Designing a nanobody against a TusA-related sulfurtransferase

The target is a bacterial TusA-related sulfurtransferase, or possibly one domain of it: MAIHYLDMLGEICPHPLHMAQAKMDKLKSGDVLVIESDFSRSVRNLLAWADKQGYKFDVEEVEKGIWQVKITKC

The starting nanobody, numbered sequentially along its chain, is: QVQLQESGGGSVQAGGSLRLSCVASGSVSRIDDMDWYRQAPGKQRELVAGILLRGATYYGDFVKGRFTISRDNAKNTVYLQMDSLKPEDTAVYYCAAGDGDDIFSDEDYWGHGTQVTVSS

This is the structural model for those sequences.
Amino acid sequence: MAIHYLDMLGEICPHPLHMAQAKMDKLKSGDVLVIESDFSRSVRNLLAWADKQGYKFDVEEVEKGIWQVKITKC
Amino acid sequence: QVQLQESGGGSVQAGGSLRLSCVASGSVSRIDDMDWYRQAPGKQRELVAGILLRGATYYGDFVKGRFTISRDNAKNTVYLQMDSLKPEDTAVYYCAAGDGDDIFSDEDYWGHGTQVTVSS
Repeated sequence: MAIHYLDMLGEICPHPLHMAQAKMDKLKSGDVLVIESDFSRSVRNLLAWADKQGYKFDVEEVEKGIWQVKITKC
Repeated sequence: QVQLQESGGGSVQAGGSLRLSCVASGSVSRIDDMDWYRQAPGKQRELVAGILLRGATYYGDFVKGRFTISRDNAKNTVYLQMDSLKPEDTAVYYCAAGDGDDIFSDEDYWGHGTQVTVSS
């Protein structure tokens, strides 16, 4: 299990989702991608995408307006 | 073409409860996820809760277990059960929906909002 980080602060659609897809494609089963974003629409789109892929995810607003999304490749 | 309509807002005393509803109509087969946002006077709009098509939920940190989002896909309706309300929860609450066919777009659907007022 490896943990990978993707900083998406200041990024807006559609670039954030493309970045996450590209990163996840390179991960191994059981690896975790940790994403930070300050744009709530990007967070929602990431979660919707992860849900459709069947990935496990956890999401937390770690600071006001700053979201941390953890996606586990299954 | 999706329309969202919120209802269930009102005034309550601190510690009270309210249940908000948001009904989607129009091209509802395009909707993937539904969310609640709120905006207090002089504040930026903030995410309260969201629910994905498969039922997964997420909440803003300030919720701390007090609110519960749920969804009835047969009725194209999302609910927000708000318990243990505080004066700080006073805001206009907006329903929003994401377009499941174009998640790469920044286009969303928004309701007109429903007022929630919590008195101390």

All structures and outcomes described here are computed predictions, and none comes from a laboratory measurement.

The first variant has tyrosine in place of Arg54 in the binder's CDR2, and predicted binding is weaker. Arginine lies against the target's Asp51, a natural partner for a flexible, positively charged side chain. With tyrosine, the model cannot place the binder reliably. A bulky, neutral ring may suit this acidic spot less well. The starting design remains the running best.

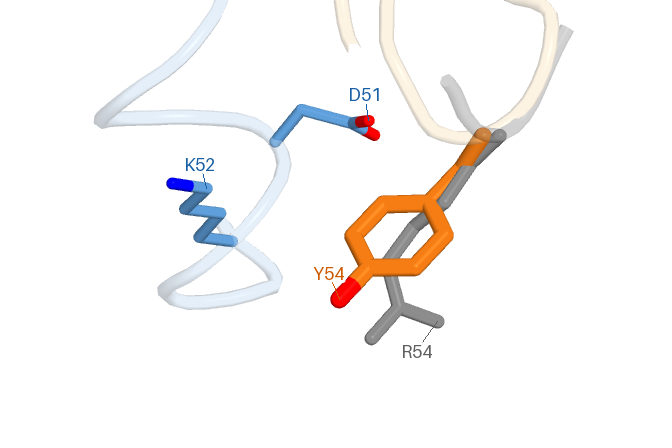
Tyrosine (new, orange) in place of Arg54 (old, gray) near the target's Asp51 and Lys52 (blue), with the variant laid onto the earlier pose. The close-ups each come from a single predicted structure, whose polar contacts are dashed; some don't hold up in repeat predictions, and the text doesn't count them.

With tryptophan in place of Asp106 in CDR3, predicted affinity is essentially unchanged. The aspartate touches the target's Cys13 and Arg41 and forms a backbone hydrogen bond with the latter. The variant's position on the target is uncertain, so contacts cannot explain why so large a residue costs so little. The mutation is not kept.

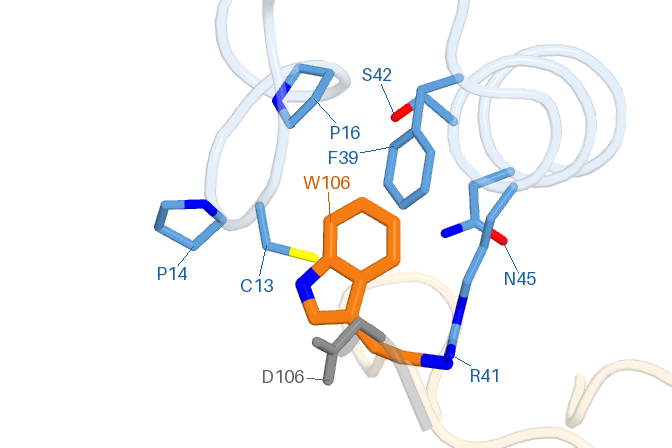
Tryptophan in place of Asp106, with target residues including Cys13, Pro14, Arg41 and Asn45.

Serine in place of Tyr58 in CDR2 makes the modelled interface deteriorate. The tyrosine ring rests on the target's Leu47 and Val59, and the serine variant has no dependable binding arrangement. Serine retains a hydroxyl but is probably too small to cover this nonpolar patch. Tyrosine stays.

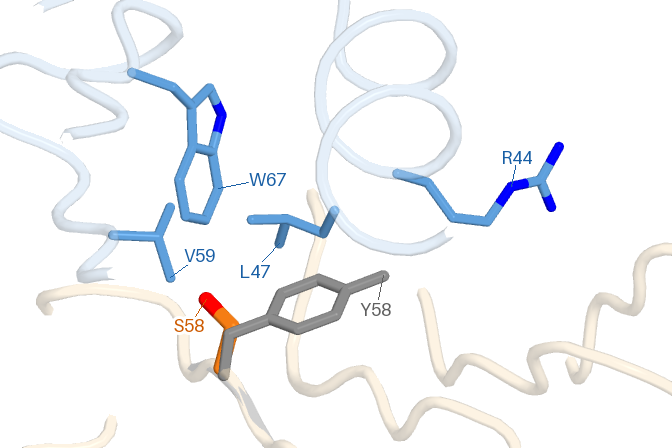
Serine in place of Tyr58, laid onto the earlier pose beside the target's Arg44, Leu47, Val59 and Trp67.

When CDR3 carries leucine in place of Gly98, predicted affinity increases greatly. Glycine only grazes the target's Arg44, whereas leucine lies against both Arg41 and Arg44. The binder's framework joins in: Tyr37 now touches and hydrogen-bonds to Arg44, and its Leu47 reaches the target's Ser40, although the binder's Asp33 loses its close packing with Arg44. Arginine has a hydrocarbon stem beneath its charged tip, and leucine plausibly fills a gap beside these stems. This variant becomes the running best.

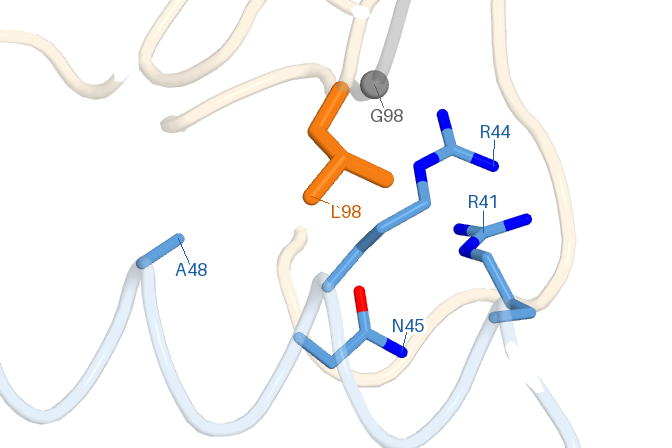
Leucine in place of Gly98, with the target's Arg41, Arg44, Asn45 and Ala48.

Next comes threonine in place of Asp108 in CDR3, and predicted binding is weaker than for the running best. Aspartate forms salt bridges with the target's Arg41 and Arg44, while threonine touches and hydrogen-bonds to Arg44 alone. The binder's Leu98 gains contact with the target's Asn45, but the binder's Leu47 loses Arg44. In this setting, the new contacts apparently do not make up for those lost, and the mutation is set aside.

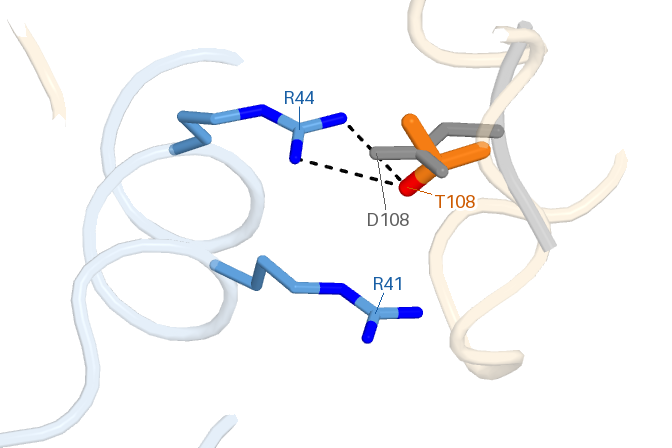
Threonine in place of Asp108, beside the target's Arg41 and Arg44.

The modelled interface deteriorates with tryptophan in place of Tyr59 in CDR2. Tyrosine skims the target's Trp67, and tryptophan makes only marginal contact with Trp67 and Glu61. Elsewhere the binder's Tyr58 gains contact with the target's Arg44, but the binder's Leu47 loses it, and Arg54 gives up a backbone hydrogen bond to the target's Asp51. The larger ring seems to unsettle its surroundings while adding little, so it is dropped.

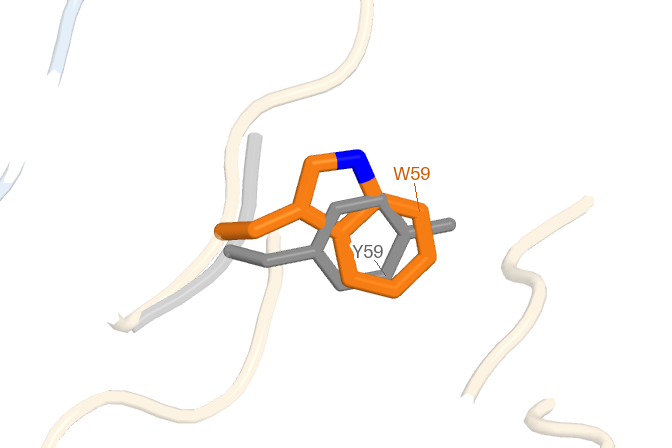
Tryptophan in place of Tyr59, with no target residue close enough to be drawn.

With glycine in place of Leu52 in CDR2, predicted affinity decreases. Leucine nestles among the target's Leu47, Ala48, Asp51 and Phe57. Without that side chain the binder docks differently, and the glycine merely brushes the target's Asp38 and Phe39. This suggests that leucine anchors the loop on a largely hydrophobic patch. It is retained.

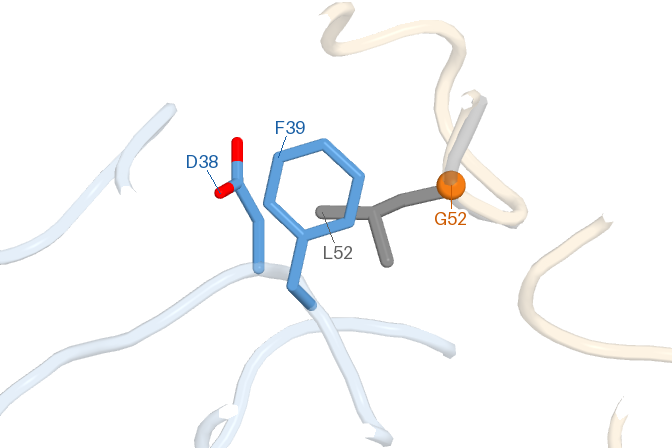
Glycine in place of Leu52, with the old binder laid onto the new pose near the target's Asp38 and Phe39.

The next variant combines threonine in place of Val28 and alanine in place of Asp33 in CDR1, histidine in place of Arg54 in CDR2, and glutamate in place of Gly100 in CDR3. Predicted binding is stronger. Position 28 has no steady target contact before or after. Ala33 trades a salt bridge with the target's Arg44 for nonpolar contact with it. His54 gives up the salt bridge that arginine has by now formed with the target's Asp51, but still touches and hydrogen-bonds to that residue. Glu100 forms a salt bridge with the target's Lys52, where glycine offered a backbone hydrogen bond.

Around these sites, the binder's Tyr37 shifts from the target's Ser40 and Arg44 to Arg41, while its Tyr58 gains contact with Arg44 and its Leu98 with Asn45. No single mutation can be credited, since they arrive together. All four are carried into the new running best.

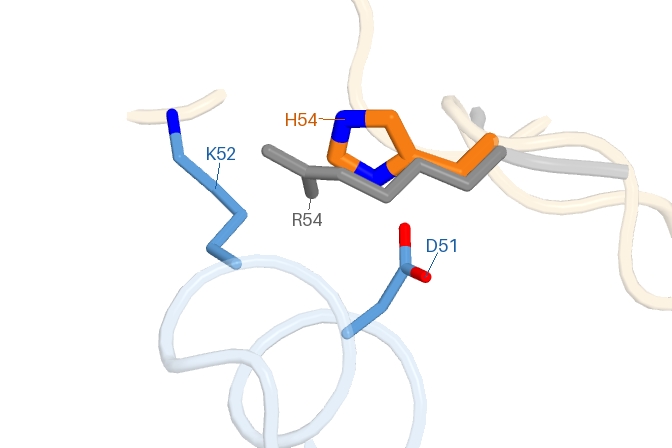
Histidine in place of Arg54, beside the target's Asp51 and Lys52.

Isoleucine in place of Ser105 in CDR3 makes predicted affinity decrease. Serine lightly touches the target's Cys13, Pro14 and Asn45, and isoleucine keeps only the faint contact with Asn45. The binder's Phe104 loses the target's Trp49, and its Asp106 exchanges the backbone hydrogen bond with Arg41 for a salt bridge. The branched side chain may distort the loop without finding a pocket of its own. Serine stays.

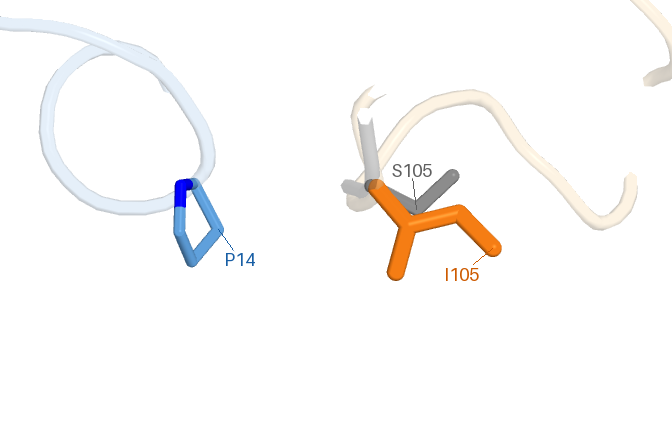
Isoleucine in place of Ser105, near the target's Pro14.

Threonine in place of Asp108 is now tried on the current running best, and the modelled interface improves. As before, salt bridges to the target's Arg41 and Arg44 give way to a hydrogen bond with Arg44, but this time no contacts are lost elsewhere. That may matter, although the contacts do not fully explain the reversal. The same mutation can have opposite predicted effects in different backgrounds. This variant becomes the running best.

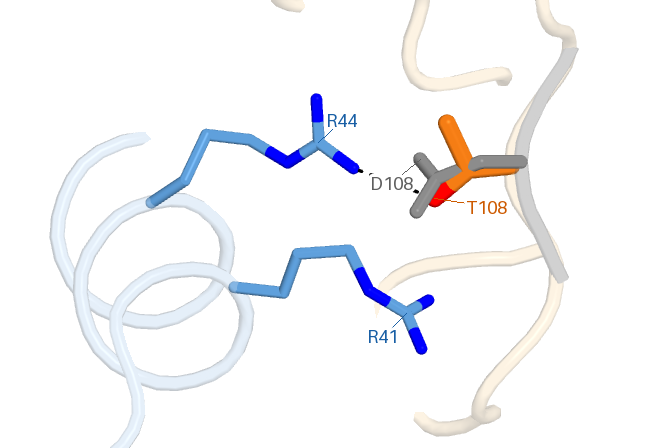
Threonine in place of Asp108, with the target's Arg41 and Arg44.

With glutamate in place of Leu52, predicted binding is much weaker. Leucine's contacts with the target's Leu47, Ala48, Asp51 and Phe57 give way to a complex that cannot be modelled with confidence. Glutamate would bring a negative charge onto nonpolar surface, next to the negative Asp51. Taken with the glycine result, this points to a need for hydrophobic bulk, and leucine is kept.

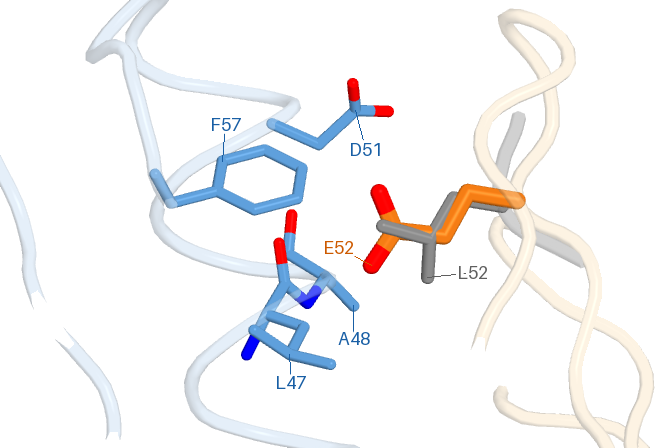
Glutamate in place of Leu52, laid onto the earlier pose among the target's Leu47, Ala48, Asp51 and Phe57.

Predicted affinity decreases with threonine in place of Asp106. The contact with the target's Cys13 and the backbone hydrogen bond with Arg41 disappear, leaving a glancing touch on Asn45. The binder's Glu100 gains contacts with the target's Asn45, Trp49 and Lys52, but its Ile103 loses Trp49 and a backbone hydrogen bond with Asn45, and its Phe104 loses Leu17. Size alone is an unlikely cause, given the tryptophan result; threonine's branching close to the backbone may reshape the loop. The running best is unchanged.

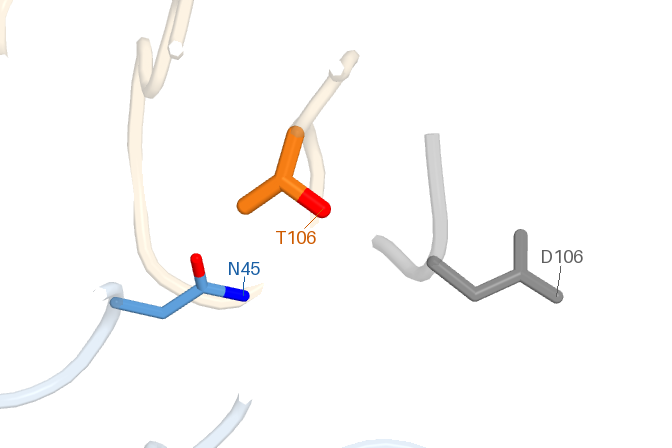
Threonine in place of Asp106, with the old binder laid onto the new pose near the target's Asn45.

Tyrosine in place of Leu53 in CDR2 gives weaker predicted binding. Either side chain only grazes the target's Asp51. In CDR1, however, Arg30 comes close to the target's like-charged Lys52, and Asp32 loses its packing against that lysine. The binder's Tyr37 and Tyr58 also lose contact with the target's Arg41 and Arg44, respectively. These changes seem to outweigh new contacts from Tyr37 to the target's Ser40 and from Thr108 to Arg44. Leucine stays.

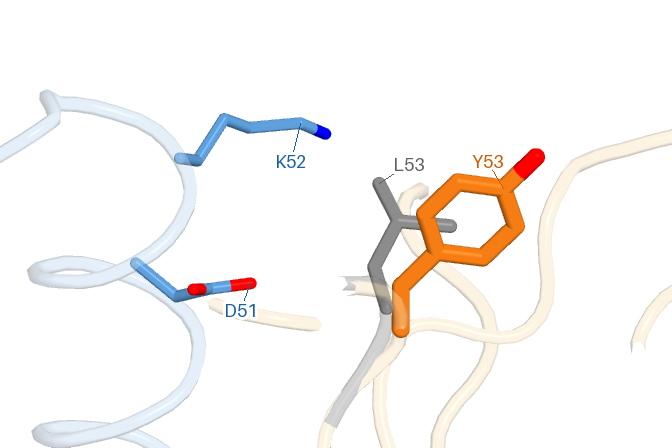
Tyrosine in place of Leu53, near the target's Asp51 and Lys52.

With serine in place of Asp106, the modelled interface holds about steady. Serine preserves both the contact with the target's Cys13 and the backbone hydrogen bond with Arg41. The negative charge therefore appears dispensable, and the path of the backbone may matter more. With no clear gain, aspartate is retained.

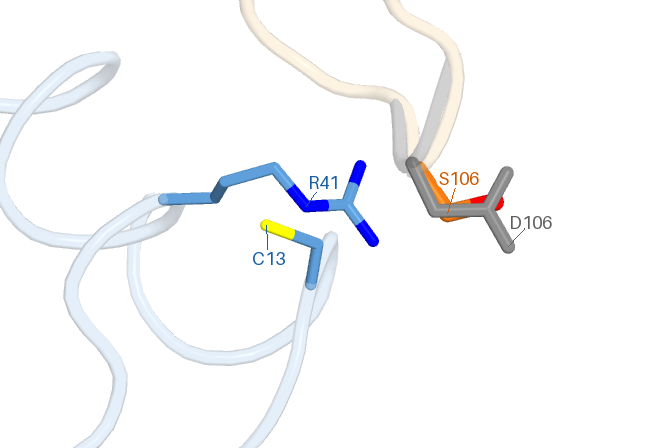
Serine in place of Asp106, beside the target's Cys13 and Arg41.

Leucine in place of Tyr58 makes predicted affinity decrease sharply. In the running best, tyrosine lies against the target's Arg44 and Leu47, while the leucine variant finds no trustworthy placement. Since neither serine nor leucine substitutes well, the broad aromatic ring probably matters, being suited to both an arginine and a nonpolar neighbour. The mutation is discarded.

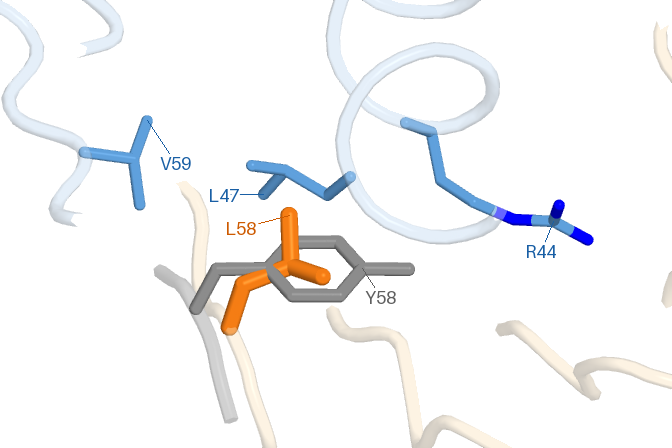
Leucine in place of Tyr58, with the target's Arg44, Leu47 and Val59.

With tyrosine in place of Asp35 in CDR1, the modelled interface deteriorates severely. Aspartate sits against the target's Arg44 and forms a salt bridge with it, whereas the variant's docking is unresolved. Tyrosine removes the charge and may also crowd the arginine, and this result cannot separate the two effects. Aspartate stays.

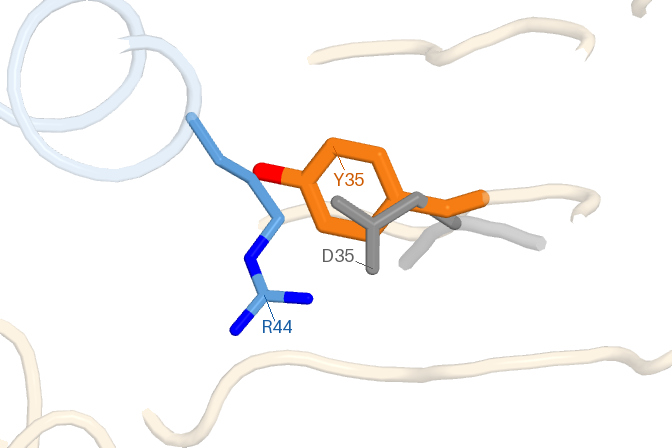
Tyrosine in place of Asp35, beside the target's Arg44.

The best design overall carries Thr28, Ala33, His54, Leu98, Glu100 and Thr108. Its predicted binding is much stronger than that of the starting nanobody, and its interface is modelled with moderate confidence. Its sequence is: QVQLQESGGGSVQAGGSLRLSCVASGSTSRIDAMDWYRQAPGKQRELVAGILLHGATYYGDFVKGRFTISRDNAKNTVYLQMDSLKPEDTAVYYCAALDEDDIFSDETYWGHGTQVTVSS

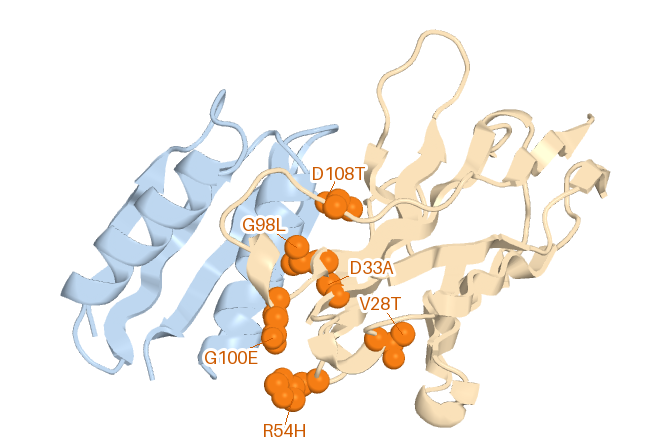
The whole final complex, with the target pale blue, the binder pale orange and the side chains that differ from the start as orange spheres.

For this target, the predictions favor a binder that surrounds the helical Arg44 with mixed chemistry: an acid at binder position 35, a hydrophobic side chain at 98 and an aromatic ring at 58. Threonine at 108 adds a hydrogen bond, but helps only alongside the other retained mutations. The target's Leu47, Ala48 and Phe57 call for a hydrophobic anchor such as the binder's Leu52. In the best model, the binder's His54 hydrogen-bonds to the target's Asp51, and its Asp32 and Glu100 pair with the target's Lys52, though their individual contributions are not isolated. The binder's Ile103 and Phe104 cover the target's Leu17 and Trp49, and variants that loosen these contacts fare worse.

The predictions argue against glycine or an acid at binder position 52, serine or leucine at 58, and tyrosine at 35 or 54. They also disfavor larger rings at the marginal positions 53 and 59, and side chains that branch next to the backbone at 105 and 106.